Designing a minibinder for a Rhodanobacter antitoxin protein

The target is an antitoxin Xre/MbcA/ParS-like toxin-binding domain-containing protein from an unclassified Rhodanobacter.

Target sequence, possibly a single domain: MNNSMSRLSSTPLRAHGSYPAIQCAATAAVLRWAARIDADDAHALNWFRTVQIHELGNKTAAELVRDGAHDEVIRFLEEIIAGCRG

Starting binder sequence: SPEEDRKIREGLTEMARFLERLYRRPDISPELRKVAIDFRDELVVVLADPGGLKNKEAMKRLRKARDQFMDTIEAE

A model of the two together, with the target as the first chain:
């Protein structure tokens, strides 16, 4: 597998003038996917802020969204819903 | 781009609706309710302004409201 670490250190998304809005939209998308698993908005929110995702470098979903990596979080949640992890 | 802006605004609307469901719950703290309302209100300010996504002060206020909200949910 090619290690494309350059995306972690530089992103046009972070330089975007609307970056806080992008962060909010990404937060909503991640929470929507998380709530499909738990079906409880409050539980999904607590998970988003506190639970480190081992598969994604032990970062929380909130940290990953802040880093611009929300697509990775959504793919992770999609795999759980589809049962690919077990 | 206009397509990118539309997608961002759709996400903001989704976030605002999530916050509306959250702060209407009877089982949340007054502190969480307040920051959820404030965060939702800042999202509405941006959505009501066609130039809101380019407004640096609006983005600064939105970031602050989101951060206060996140800090509150972590403290519970």
């Amino acid at each position: 597998m090619n290690n494309s670490m350059s995306r972690l250190s530089s992103t046009p998304l972070r330089a975007h003038g609307s970056y806080p809005a992008i962060q909010c939209a990404a937060t909503a998308a991640v929470l929507r996917w998380a709530a499909r698993i738990d079906a409880d908005d409050a539980h999904a929110l607590n998970w988003f802020r506190t639970v480190q995702i081992h598969e994604l470098g032990n970062k929380t979903a909130a940290e990953l969204v802040r880093d611009g990596a929300h697509d990775e979080v959504i793919r992770f949640l999609e795999e759980i819903i589809a049962g690919c992890r077990g | 781009s206009p397509e990118e802006d539309r997608k961002i605004r759709e996400g903001l609307t989704e976030m605002a609706r999530f916050l509306e469901r959250l702060y209407r719950r009877p089982d949340i703290s007054p502190e969480l309710r307040k920051v959820a309302i404030d965060f939702r209100d800042e999202l509405v300010v941006v959505l009501a302004d066609p130039g809101g996504l380019k407004n640096k002060e609006a983005m600064k206020r939105l970031r602050k409201a989101r951060d206060q909200f996140m800090d509150t949910i972590e403290a519970e």

All structures and outcomes here are computed, by predicting each complex and assessing its interface, and none is measured.

Does R25F+M70Q make the binder bind better? The binder's loop residue Arg25 forms a salt bridge with target Asp40, and its Met70, in helix 3, rests against target Phe48.

Prediction: No, it is expected to bind far worse, and no reliable bound arrangement emerges. Losing a charge pair and putting a polar amide beside an aromatic ring could both hurt, but their effects cannot be separated. The starting sequence remains the working design.

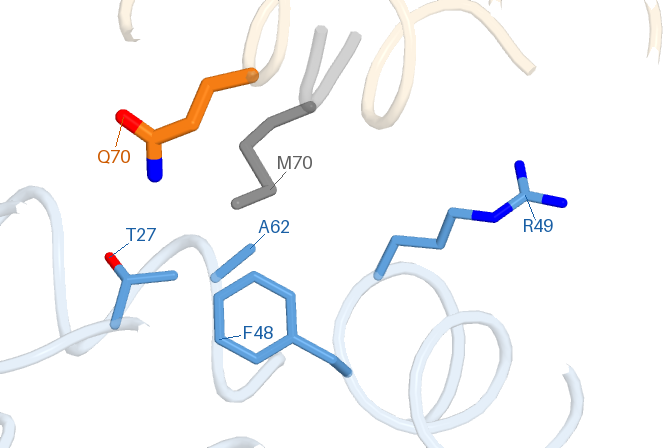
M70Q near target Thr27, Phe48 and Arg49, with the old side chain gray, the new one orange and target residues blue. Each close-up shows one of several predicted models, with close polar atoms joined by dashes; the text counts only contacts that most of the models share.

How does M70F affect the bound state? Here the binder's methionine against target Phe48 is the only residue swapped.

Prediction: The modelled bound state is essentially unaltered, and the swap is not kept. Phe70 still meets target Phe48 and also reaches Thr27, Ala62 and Arg66. The site seems to accommodate a larger hydrophobic group without rewarding the extra contacts.

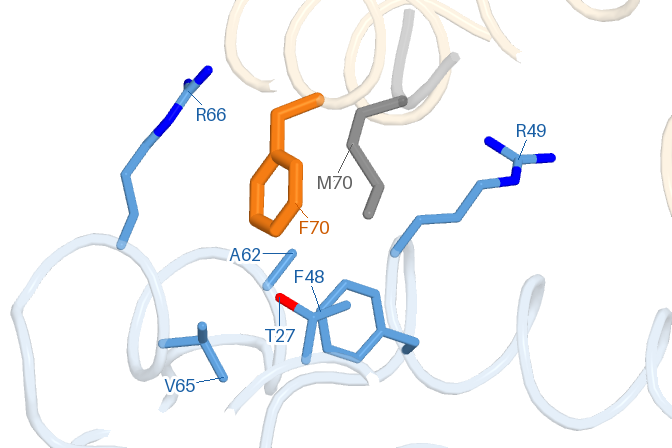
M70F among target Thr27, Phe48, Ala62 and Arg66.

Is M15L favourable or unfavourable for binding? Met15, in the binder's first helix, lies against target Thr27 and Ala28.

Prediction: Favourable in the model, and this candidate becomes the working design. Leu15 settles against target Cys24, which binder Arg66 stops touching. Leucine is hydrophobic but less flexible than methionine, so it may fit this helical surface at a smaller cost in freedom of movement.

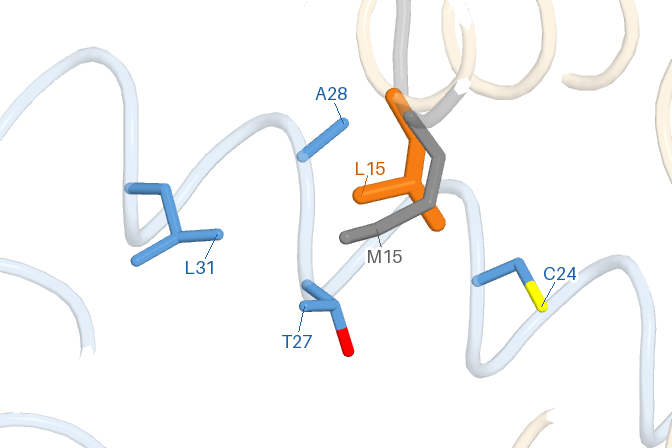
M15L beside target Cys24, Thr27 and Ala28.

Does I8T damage binding? The binder's Ile8, early in helix 1, contacts target Ala21 and Ile22.

Prediction: It doesn't; computed binding holds steady. The smaller, more polar Thr8 retains target Ala21 but loses Ile22, suggesting that the latter contact is dispensable. The working design keeps isoleucine.

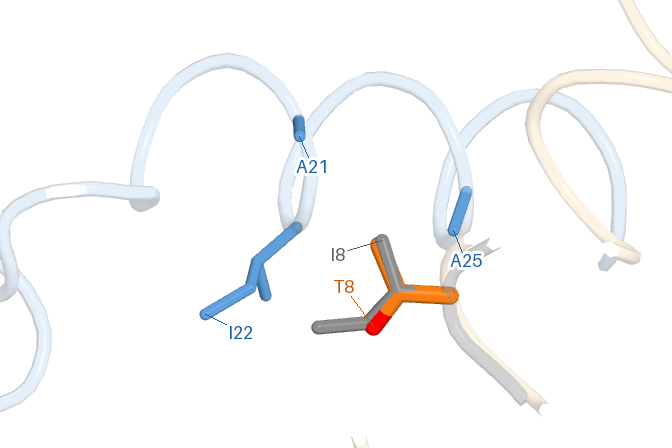
I8T beside target Ala21, Ile22 and Ala25.

Does L15I+R66H improve binding? Binder Leu15 touches target Cys24, while binder Arg66, in helix 3, lies against target Gln23 and hydrogen-bonds to it.

Prediction: No, predicted binding stays about the same, and neither swap is adopted. Ile15 shifts to target Ala28, while His66 touches target Gln23 and Cys24 and hydrogen-bonds to Thr27. Binder Met70 trades target Arg49 for Ala62 and Arg66, binder Asp71 gains a salt bridge to that Arg66, and binder Phe69 leaves target Leu45. These gains and losses may cancel.

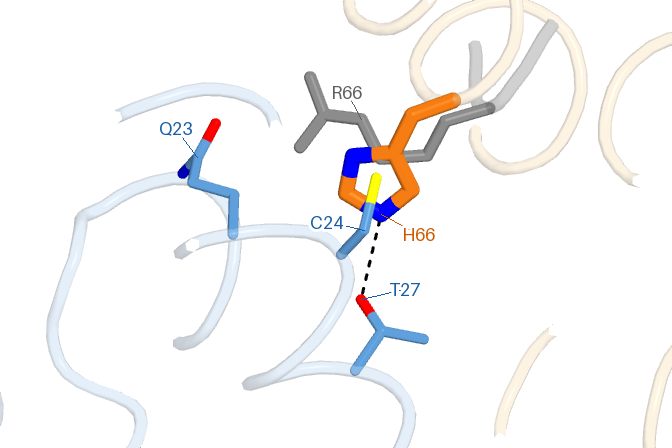
R66H near target Gln23, Cys24 and Thr27.

What does R66K alone do to the bound state? It replaces the binder arginine that touches and hydrogen-bonds to target Gln23.

Prediction: The computed stability is much the same, so arginine stays. Lys66 keeps the positive charge and the contact with target Gln23 but lacks the hydrogen bond, which apparently contributes little.

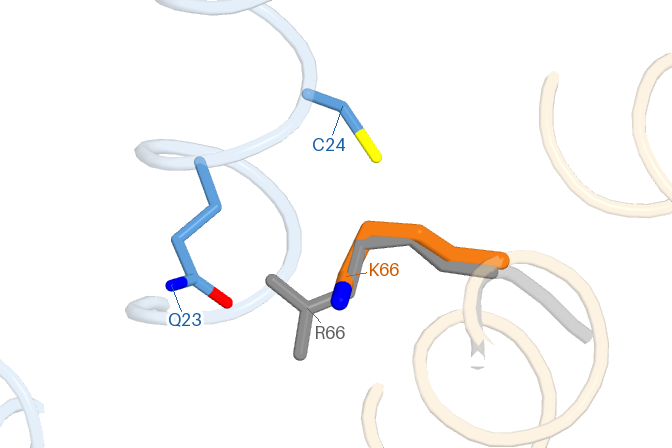
R66K next to target Gln23 and Cys24.

Does L15I+F69L work for or against binding? Binder Leu15 sits on target Cys24, and binder Phe69, in helix 3, on target Leu45.

Prediction: Strongly against; the model finds no dependable placement for the binder, and the pair is dropped. Since Ile15 is tolerated alongside His66, suspicion falls on losing the Phe69 ring. However, that earlier candidate also loses Phe69's contact with target Leu45, so the contact alone does not explain the result.

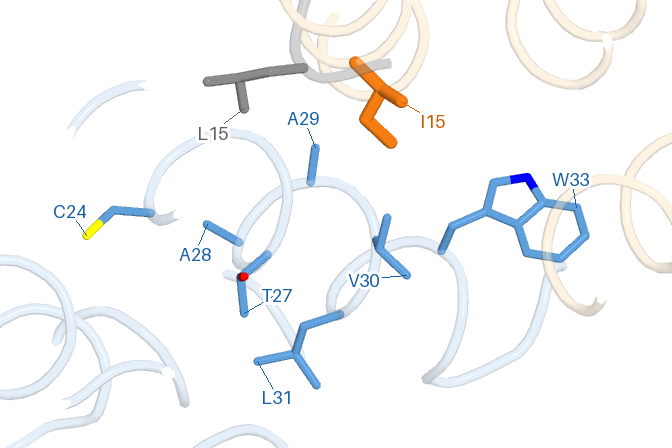
L15I among target Cys24, Thr27, Ala28 and Leu31.

Does I8Y+I73M harm binding? Binder Ile8 meets target Ala21 and Ile22, while binder Ile73, late in helix 3, meets target Leu45 and Arg49.

Prediction: It does; modelled binding suffers badly, leaving the complex too uncertain to read contacts from. Tyrosine may be too bulky where the smaller threonine is tolerated, or flexible methionine may fit less snugly than isoleucine. Both isoleucines stay.

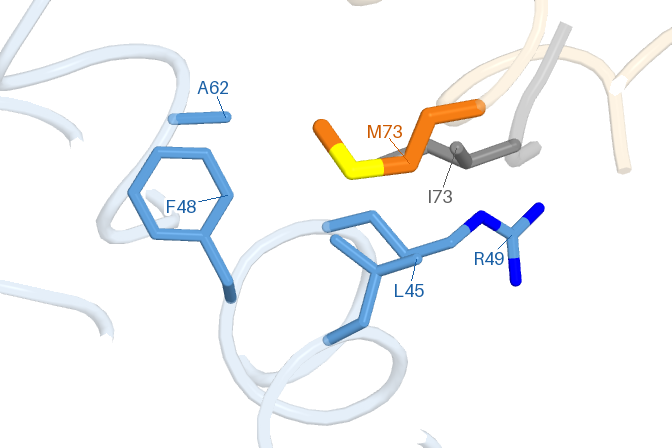
I73M near target Leu45, Phe48 and Arg49.

Does R25V give a better binder? The swap replaces the loop arginine that pairs with target Asp40.

Prediction: No, it is expected to bind worse and is set aside. Val25, short and uncharged, makes no lasting target contact. Binder Met70 and Glu74 also let go of target Arg49, although new contacts appear, including a salt bridge from binder Asp71 to target Arg66. Losing the loop's charge pair is a likely cause.

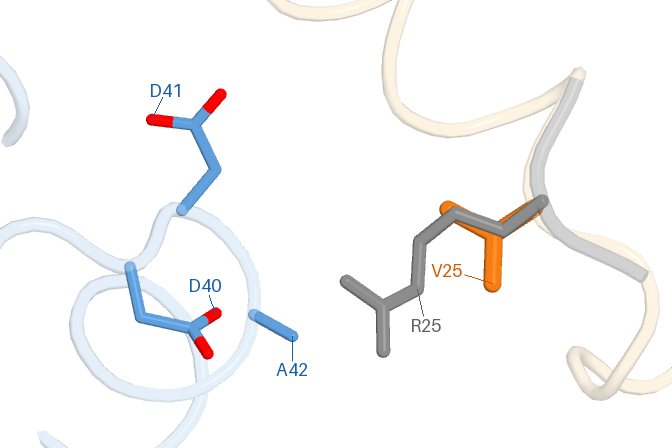
R25V near target Asp40, Asp41 and Ala42.

How does the bound state respond to L53Q+R63Y? The binder's loop residue Leu53 only grazes target Gly17, Ser18 and Ala21, and its Arg63, in helix 3, leans on target Pro20.

Prediction: The modelled state is severely destabilised, with no convincing docked structure, and neither swap is kept. Glutamine might unsettle the binder's loop, or a rigid tyrosine ring might crowd target Pro20, but neither is tested alone.

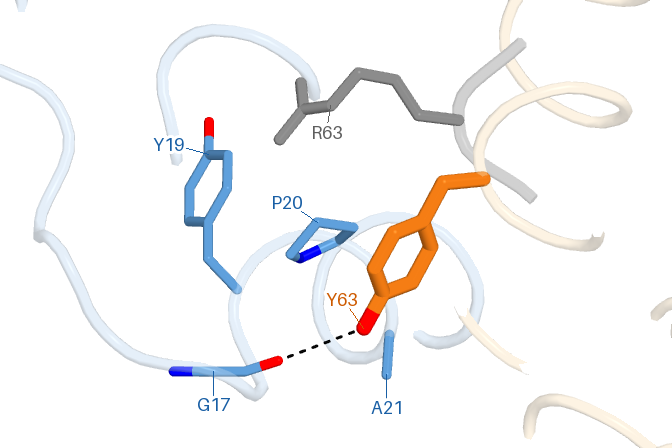
R63Y beside target Tyr19, Pro20 and Ala21.

Is R25K+R63K favourable or unfavourable? Binder Arg25 pairs with target Asp40, and binder Arg63 touches target Pro20.

Prediction: Unfavourable for computed binding, so both arginines remain. The lysines preserve both contacts, which leaves the decline poorly explained. Binder Arg66 now approaches the target's own Arg66, possibly adding repulsion, and lysine may hold a carboxylate less well than arginine's broad guanidinium group does.

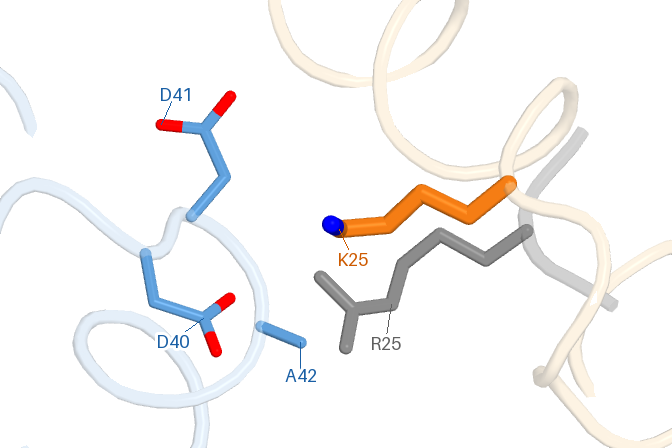
R25K near target Asp40, Asp41 and Ala42.

Does L12V+R66N damage binding? Binder Leu12, in helix 1, rests on target Ala21 and Cys24, and binder Arg66 touches and hydrogen-bonds to target Gln23.

Prediction: It doesn't; predicted binding improves, and both swaps join M15L in the working design. Val12 only brushes target Ala21, Cys24 and Ala25, and Asn66 scarcely reaches Cys24. Elsewhere, binder Glu14 gains target Ala28, while target Tyr19 gains a backbone hydrogen bond with binder Leu53 and contact with binder Met59. Some packing on target Ser18 and Ala21 is lost. Shorter side chains may let the surfaces settle together better, though neither swap can be credited individually.

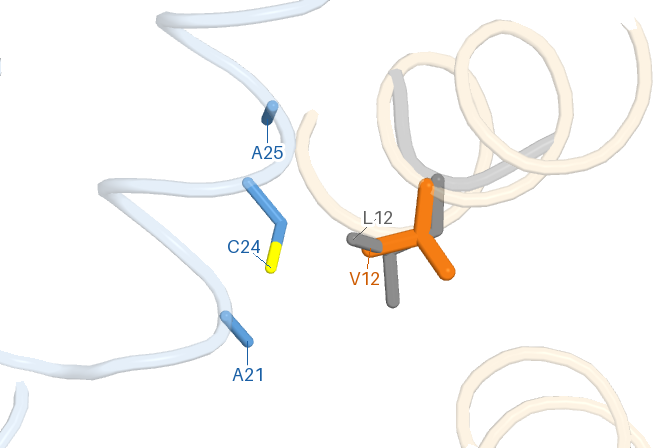
L12V facing target Ala21, Cys24 and Ala25.

Does E14M+L43Y strengthen binding? Binder Glu14, in helix 1, touches target Ala28 and forms a salt bridge with Arg32, while binder Leu43, in helix 2, contacts target Cys24.

Prediction: No, expected binding falls sharply, no trustworthy complex is found, and the candidate is discarded. Methionine cannot form the salt bridge, and tyrosine may overfill the space around target Cys24; either could be responsible.

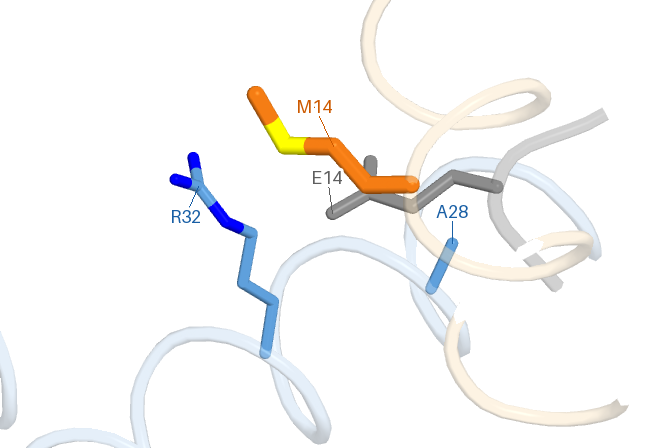
E14M beside target Ala28 and Arg32.

What is the impact of E14R+L62F on the bound state? Binder Glu14 lies against target Ala28 and pairs with Arg32, and binder Leu62, in helix 3, touches target Pro20 and Cys24.

Prediction: The computed bound state is greatly destabilised, and the working design is unchanged. Arg14 puts a positive charge near target Arg32. Phe62 keeps leucine's contacts and adds target Ala21, but binder Leu53 and Met59 lose target Tyr19. Turning attraction into repulsion is a plausible cause, though the larger ring may contribute.

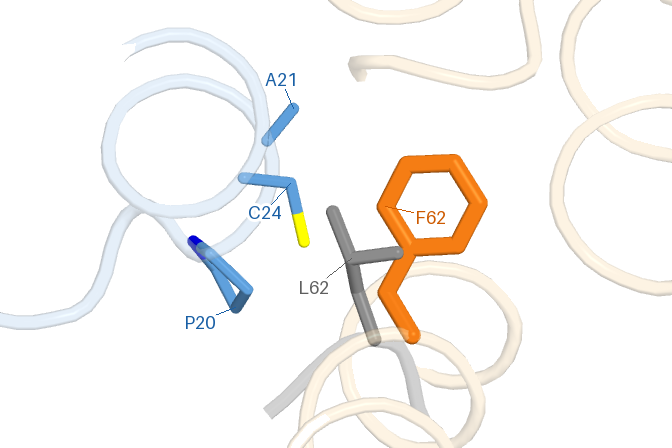
L62F near target Pro20, Ala21 and Cys24.

Does F39Y help or hinder binding? The binder's Phe39, in helix 2, sits against target Cys24.

Prediction: Neither; it looks neutral in the model and is not carried forward. Tyr39 keeps that contact, probably because the aromatic ring is preserved. Binder Arg63 gains a hydrogen bond to target Gln23 and contact with target Arg66, perhaps offsetting binder Leu62's loss of target Pro20 and Cys24.

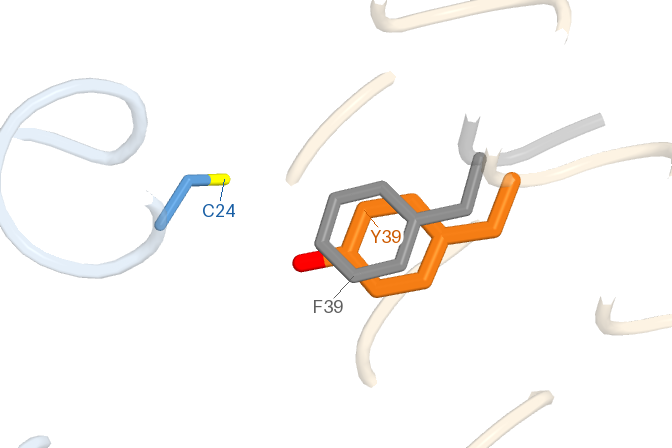
F39Y next to target Cys24.

Does E14P+R21V impair binding? In helix 1, binder Glu14 and Arg21 form salt bridges with target Arg32 and Asp41 respectively, and Glu14 also touches target Ala28.

Prediction: It does; modelled binding suffers greatly, the binder's position becomes uncertain, and the pair is rejected. Neither new residue can form a salt bridge, and proline, lacking a backbone amide hydrogen, may also disrupt the helix.

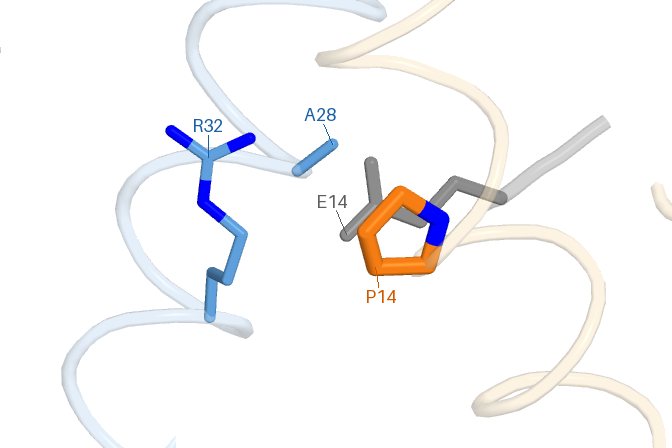
E14P beside target Ala28 and Arg32.

The best design overall carries L12V+M15L+R66N. It is predicted to bind far better than the start, with a confidently modelled interface.

Final binder sequence: SPEEDRKIREGVTELARFLERLYRRPDISPELRKVAIDFRDELVVVLADPGGLKNKEAMKRLRKANDQFMDTIEAE

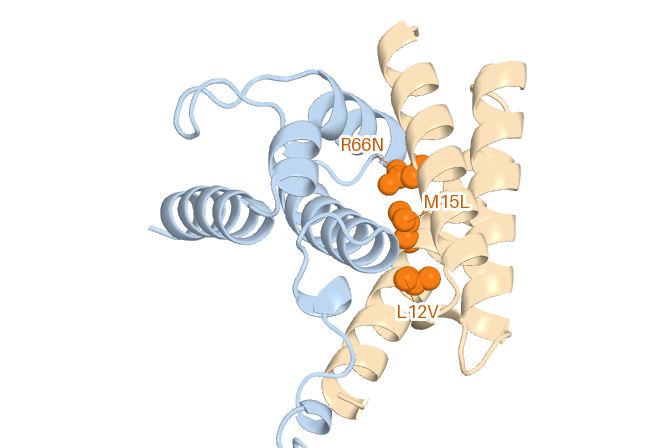
The whole final complex, with the target pale blue, the binder pale orange and side chains that differ from the start as orange spheres.

What does this target want from a binder? The predictions favour hydrophobic cover for the target's Pro20, Ala21 and Cys24, supplied by binder Ile8, Leu15, Phe39, Leu43, Met59 and Leu62. They prefer leucine to methionine at binder position 15, and the shorter Val12 and Asn66 as a pair. A second patch, around target Leu31, Leu45 and Phe48, takes the nonpolar side chains of binder Phe18, Leu22, Phe69, Met70 and Ile73.

Around these patches, the predictions favour complementary charges: binder Glu14, Asp67 and Glu74 face target Arg32, Arg66 and Arg49, while binder Arg21 and Arg25 face target Asp41 and Asp40. They argue against removing or reversing the charges at binder positions 14, 21 and 25, although only Arg25 is swapped alone. They also suggest caution with new aromatic rings at binder positions 8, 43, 62 and 63, each part of a pair of swaps predicted to bind far worse.